The starting design is an antibody Fv modelled against an SLH domain-containing protein from Eubacteriales. Its heavy chain (HC) lies across the target's helices, while its light chain (LC) reaches a neighbouring loop. All structures and outcomes here are computed, and none has been checked by experiment.

Target: MTRGMVVTVIARLAGENTDGGANWYDKGCAWAVANGVSDGTDPNGSITREQLAAMLYRYCGSPAASGGLSTYADAASVSAFASDAMQWCVNNGIINGMDGLLNPQGQATRAQVSAMFARYIRMAAAK

Starting design: VH: EVQLVQSGAEVKKPGASVKVSCKASGYTFKYYFMHWVRQAPGQGLEWIGYIFPALGKTTYRRKFQGRVTMTADTSTSTVYMELSSLRSEDTAVYYCAREDDTSDGGSTILYWGQGTLVTVSS VL: DVQVTQSPSSLSASVGDRVTITCRSSQSLSDGNPNNYLSWYLHKPGKAPQLLIYENSKRASGVPDRFSGSGSGTDFTLTISSLQPEDFATYYCQQYGTSFLTFGQGTKVEIK

Modelled complex:
Amino acid sequence: MTRGMVVTVIARLAGENTDGGANWYDKGCAWAVANGVSDGTDPNGSITREQLAAMLYRYCGSPAASGGLSTYADAASVSAFASDAMQWCVNNGIINGMDGLLNPQGQATRAQVSAMFARYIRMAAAK
Amino acid sequence: EVQLVQSGAEVKKPGASVKVSCKASGYTFKYYFMHWVRQAPGQGLEWIGYIFPALGKTTYRRKFQGRVTMTADTSTSTVYMELSSLRSEDTAVYYCAREDDTSDGGSTILYWGQGTLVTVSS
Amino acid sequence: DVQVTQSPSSLSASVGDRVTITCRSSQSLSDGNPNNYLSWYLHKPGKAPQLLIYENSKRASGVPDRFSGSGSGTDFTLTISSLQPEDFATYYCQQYGTSFLTFGQGTKVEIK
Repeated sequence: MTRGMVVTVIARLAGENTDGGANWYDKGCAWAVANGVSDGTDPNGSITREQLAAMLYRYCGSPAASGGLSTYADAASVSAFASDAMQWCVNNGIINGMDGLLNPQGQATRAQVSAMFARYIRMAAAK
Repeated sequence: EVQLVQSGAEVKKPGASVKVSCKASGYTFKYYFMHWVRQAPGQGLEWIGYIFPALGKTTYRRKFQGRVTMTADTSTSTVYMELSSLRSEDTAVYYCAREDDTSDGGSTILYWGQGTLVTVSS
Repeated sequence: DVQVTQSPSSLSASVGDRVTITCRSSQSLSDGNPNNYLSWYLHKPGKAPQLLIYENSKRASGVPDRFSGSGSGTDFTLTISSLQPEDFATYYCQQYGTSFLTFGQGTKVEIK
């Protein structure tokens, strides 16, 4: 999954029409920059797990997050920009870890992206 | 439970097109990649490509580029695969298949449709 | 594209036999941490393929423990420790280390 694909999915979740532009990702990226979801860079780059968490977290308005990472052996490896986002995703069951690891700089697989979006949608529908 | 239900068997003549459907249920349809895989008689499994329904974005094996089109209808939770300019070598059972979401790092296939036999004969 | 090649193409075995099937990838499927992006499927005529093993060594839910995967990098092995009547089928390895998926040509396990 690329960063451009993820911001375009989030823009469509927000109700934006992302059709058009010089490149397929242009409108999604522009929306993400305008709404503080992403810096709009590297649209063809593979997304990391902590980058995906940060984008979802920002889309949700950067809600208060607290703790929950200390049970993961690699909690200290979470980048500063993603610390609150990772806490929020773990607290809300959007990220459940892998064999006791968060693997924050790991490239998100298609399965991981699918699961995170599906968990987010179910969480949002419950409230 | 995840279910993938495909359309029925088809008989086609060379040069025609076929469109196979795959109706999904039991999961958040548009956020999961759907693959198509075929097996010709006496042959192994052959991957054709995938679609991401949320964006309609597709990736096809080079062998099939120009002849295959995958589409998704999110309102009916249905994926379609259309194969044009059919040849006798396209006779196969065609499967839709959804990626696994339970593994820690895998994007392998876990859920399969029942298969659709497409026969291309003169 | 990453090619995967299975050996043998077919084999004959009896119930209770230990069976091994090998799969070789044209490039490494390892991420070094220490995942190997290789799966094994069982396929019987008239049925959909069934996932047996993912990440080389992990059994899918409901798969008996007589099935195991081993190896790393480019060389992988599926082992059936004691063949059962229901295990006569065609087995496929499949790589998912790239955005394209590639299946091996299959190994048919037949009753002796």

Numbering runs sequentially along each chain, and residues without an HC or LC label are the target's. In CDR-H1 and CDR-H2, HC Y31, HC F52 and HC L55 cover a largely hydrophobic surface including M1, M5, V9, F117 and I121. HC F33 and HC Y50 lean against R110, which forms a salt bridge with HC E99 of CDR-H3. LC K58 pairs with D99.

## HC G105S

According to the prediction, HC G105S makes the binder no better or worse at holding the target. This CDR-H3 glycine grazes M98, T109 and Q112, and serine still only brushes M98 and Q112. Elsewhere, HC T28 meets I121 and HC S107 stops resting against R110. The start remains the running best.

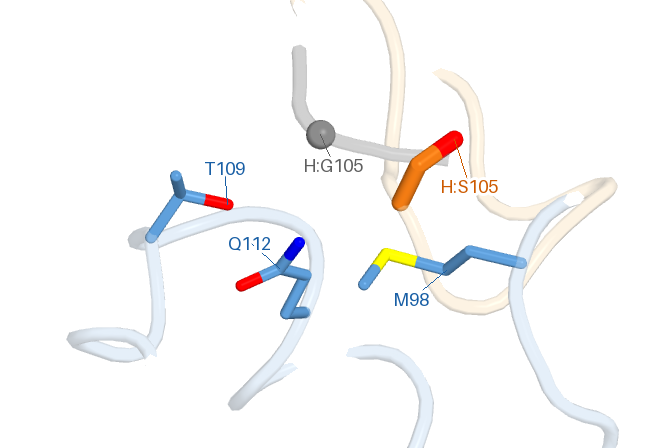
HC G105S beside target M98, T109 and Q112, with the old residue gray, the new one orange and the target's residues blue. In every panel, a dashed line is a polar contact in that particular model; the text counts only contacts that most of the models share.

## LC S99F

Following LC S99F, the complex is predicted to be less stable. The CDR-L3 serine sits at the fringe of R110. A phenyl ring may crowd that already surrounded arginine, but the mutant cannot be placed reliably, so this is a guess. We keep serine.

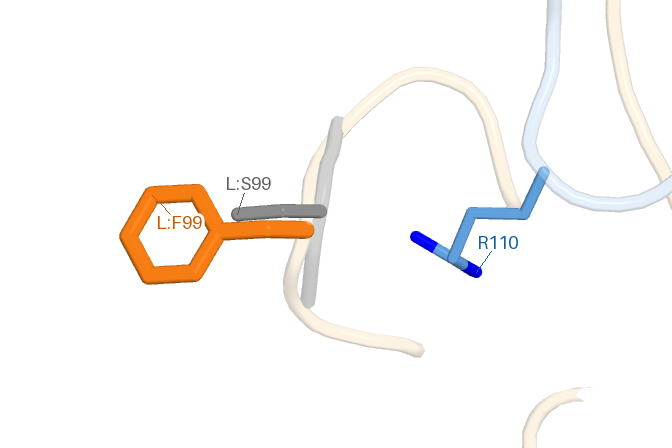
LC S99F near target R110, with the mutant laid onto the earlier design's pose.

## HC Y31L

With HC Y31L engineered in, the target is expected to find this binder a looser partner. The CDR-H1 tyrosine lies against V9, F117 and I121, and its backbone hydrogen-bonds to S114. The mutant has no dependable binding position. Leucine is hydrophobic but probably lacks the ring's reach across this patch, and tyrosine stays.

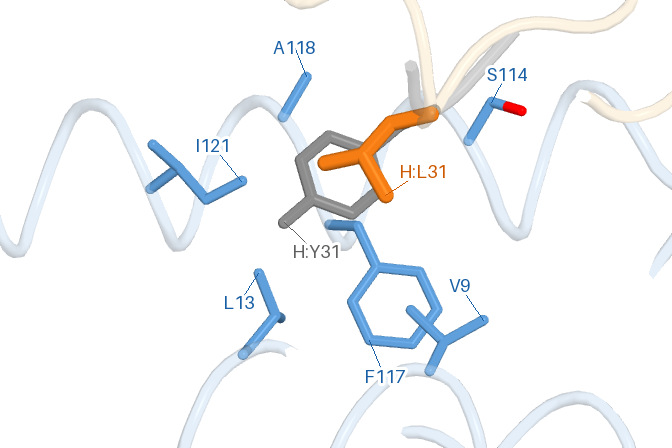
HC Y31L among target V9, L13, S114, F117, A118 and I121.

## HC F33R with HC S107D

By the model's reckoning, the mutant combining HC F33R and HC S107D is a weaker binder than the running best. HC F33 normally contacts M1 and R110, while HC S107 hydrogen-bonds to the backbone of R110 and A111. Arginine would bring like charge near R110, and aspartate cannot donate a hydrogen bond as serine can. With no trustworthy structure for the pair, either could be responsible, and both are dropped.

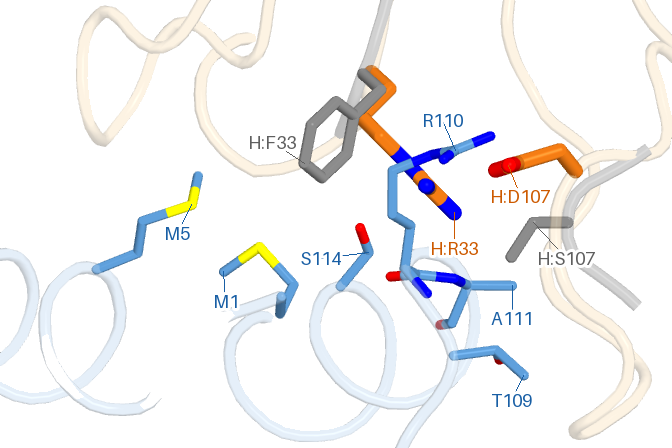
HC F33R and HC S107D laid onto the earlier design's pose, near target M1, R110, A111 and S114.

## HC D101V

Predicted binding strength for HC D101V is lower than for the running best. This CDR-H3 aspartate only skims A111 and A115, and the mutant's placement is uncertain, so the contacts do not explain the loss. Aspartate is retained.

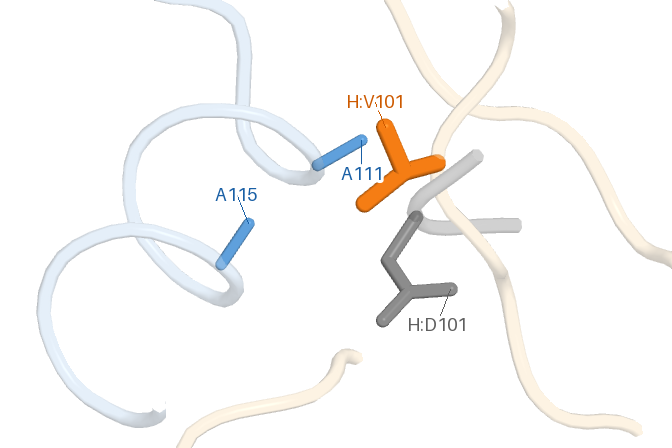
HC D101V laid onto the earlier design's pose, beside target A111 and A115.

## HC A54I

With HC A54I in place, the binder is predicted to bind the target far better. The CDR-H2 alanine offers a backbone hydrogen bond to R12. Isoleucine keeps it and also reaches V9, plausibly burying more of the hydrophobic helix face.

CDR-H1 resettles too. HC T28 meets I121, HC Y31 trades V9 and F117 for A118, and HC Y32 leaves S114 and hydrogen-bonds to R122, so the benefit may extend beyond the new side chain. This becomes the running best.

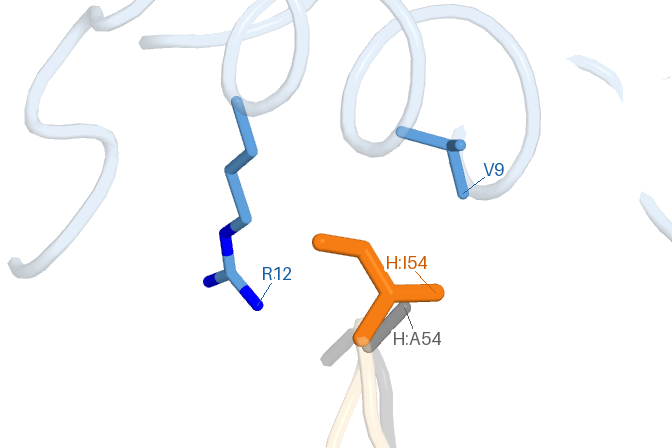
HC A54I beside target V9 and R12.

## HC F33Y with HC K57E

The prediction has HC F33Y and HC K57E together making the binder better at holding the target. Tyrosine rests against R110 and S114, just as phenylalanine does in the running best. HC K57 has no persistent partner in that design, whereas glutamate lies against M5. An acid may also suit this arginine-rich surface, though it forms no salt bridge. Neither swap is isolated, and both go forward.

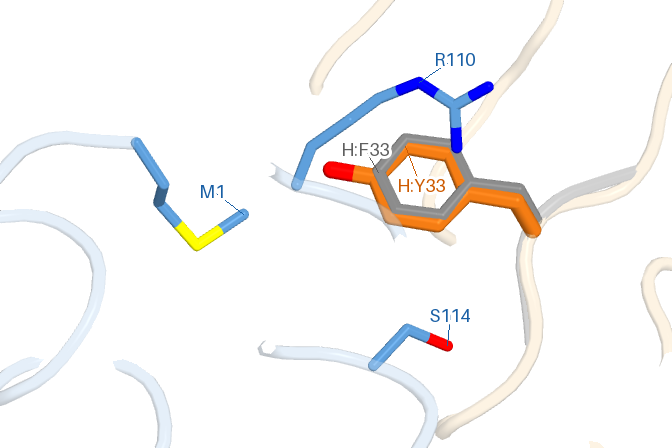
HC F33Y beside target M1, R110 and S114.

## HC I54V with HC D101E

Following HC I54V and HC D101E, the modelled complex is less stable. Valine keeps V9 and the backbone bond to R12, but no longer nestles against that arginine. HC D101 is by now well engaged, touching A115 and A118, bonding through its backbone to R119 and pairing with R122. Glutamate forms salt bridges with both arginines, yet loses A118 and the backbone bond.

Contacts from HC Y31 to A118, HC S107 to R110 and LC N35 to M98 also disappear. An extra salt bridge apparently cannot offset a poorer fit, though the blame cannot be divided. Neither swap is kept.

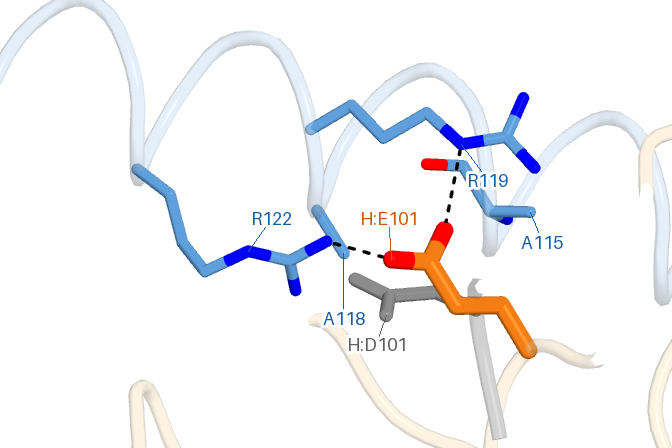
HC D101E among target A115, A118, R119 and R122.

## HC L55D

Given HC L55D, the target is expected to find the binder a far looser partner. This CDR-H2 leucine sits against M5, T8 and V9, and the mutant finds no convincing position. Burying a carboxylate on that mostly nonpolar patch would likely cost it its water for little return. Leucine stays.

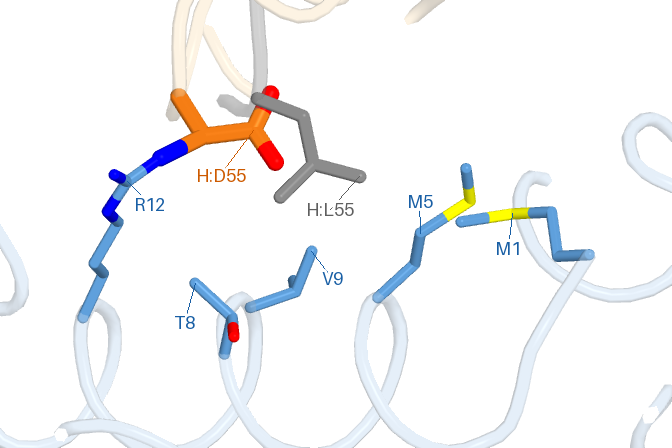
HC L55D among target M1, M5, T8, V9 and R12.

## HC G105S with HC S107G

As the model reckons it, HC G105S with HC S107G gives a stronger binder than the running best. HC S105 lightly touches T109, A111 and Q112, as well as the M98 that glycine grazed. HC G107 gives up serine's hydrogen bond to R110 and merely brushes A111. The LC S99 backbone now bonds to R110, while hydrogen bonds from HC Y50 to R110 and HC D104 to Q112 vanish.

These contacts do not readily explain a gain, so perhaps glycine lets CDR-H3 settle more comfortably. HC G105S alone is neutral in the starting design, but HC S107G is never tested alone. The pair joins the running best.

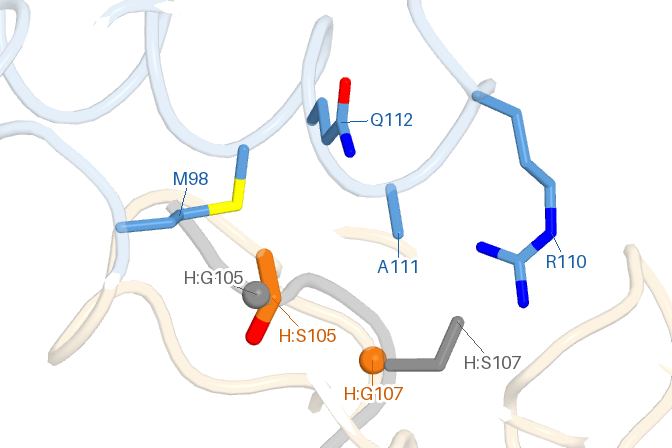
HC G105S and HC S107G near target M98, R110, A111 and Q112.

## HC E99D

Computed binding strength for HC E99D is lower than for the running best. Both acids form the salt bridge to R110, but aspartate is a methylene shorter and may pull its surroundings out of register. Consistent with that, hydrogen bonds from LC S99 to R110 and LC N33 to N103 are lost, although HC D104 regains Q112. We keep glutamate.

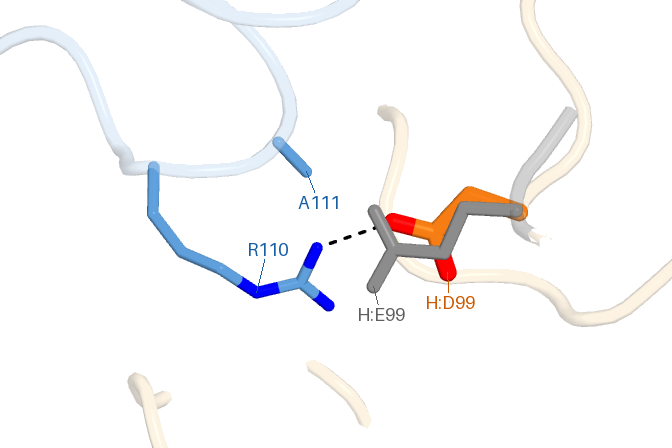
HC E99D beside target R110 and A111.

## HC Y50S with LC L101T

With HC Y50S and LC L101T in place, predicted binding is about the same. The CDR-H2 tyrosine leans on R110, whereas serine makes no lasting contact. In CDR-L3, leucine and threonine alike only graze R110. The ring therefore seems dispensable, at least in this pairing, and the running best is unchanged.

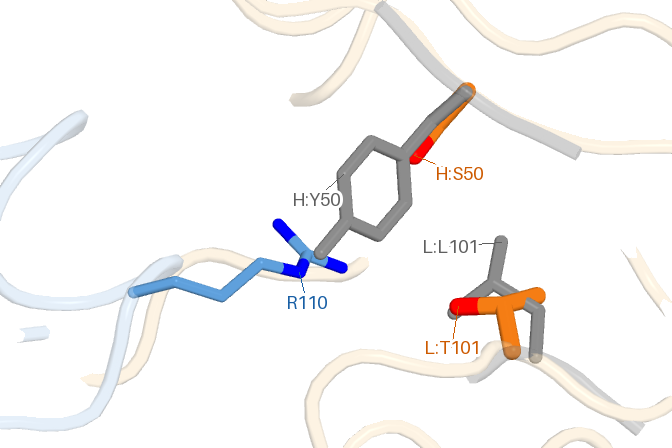
HC Y50S and LC L101T around target R110.

## HC D104H

According to the prediction, HC D104H makes the binder far worse at holding the target. This CDR-H3 aspartate forms salt bridges with R49 and R119, lies along the loop from I95 to M98, and hydrogen-bonds to the backbone of N96 and G97.

Histidine keeps those hydrogen bonds, touches G97 and bonds through its backbone to R119. However, the salt bridges and most of the loop packing go, as does HC Y31's contact with A118. Losing negative charge between the arginines is the likeliest cause, and aspartate stays.

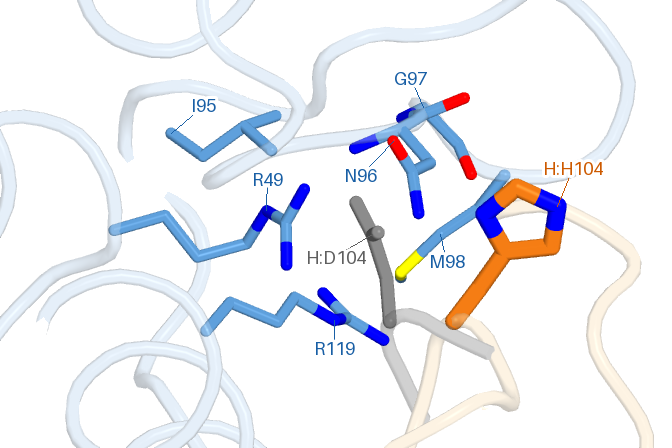
HC D104H among target R49, R119 and the stretch from I95 to M98.

## HC S103T

Following HC S103T, the complex is predicted to be about equally stable. Either residue at this CDR-H3 position bonds to R119 through its backbone, which is probably why an added methyl matters little. HC D101 slips off A115, and the swap is not carried forward.

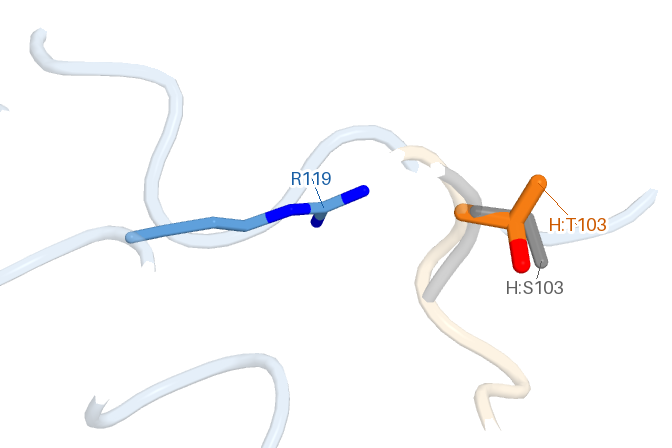
HC S103T beside target R119.

## What the target wants

The overall best carries HC F33Y, HC A54I, HC K57E, HC G105S and HC S107G. It ranks far above the start, with a confidently predicted interface.

Final design: VH: EVQLVQSGAEVKKPGASVKVSCKASGYTFKYYYMHWVRQAPGQGLEWIGYIFPILGETTYRRKFQGRVTMTADTSTSTVYMELSSLRSEDTAVYYCAREDDTSDSGGTILYWGQGTLVTVSS VL: DVQVTQSPSSLSASVGDRVTITCRSSQSLSDGNPNNYLSWYLHKPGKAPQLLIYENSKRASGVPDRFSGSGSGTDFTLTISSLQPEDFATYYCQQYGTSFLTFGQGTKVEIK

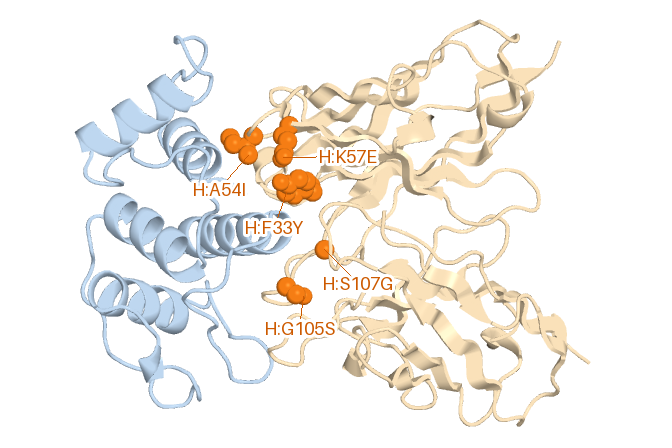
The whole final complex, with the target pale blue, the binder pale orange and the side chains that differ from the start as orange spheres.

The predictions favor hydrophobic cover for the target's helices: HC I54 and HC L55 around V9, and the broad ring of HC Y31 against L13, A118 and I121. They also favor well-placed acids at the arginines, with HC E99 reaching R110, HC D101 at R122 and HC D104 between R49 and R119. HC Y33 with HC E57, and HC S105 with HC G107, are favored as pairs, while HC Y50 and HC S103 look more negotiable.

Above all, the predictions argue against putting an acid at HC L55 or removing the one at HC D104. They also disfavor shortening HC E99, trading the HC Y31 ring for leucine, placing valine at HC D101 and adding a bulky ring at LC S99.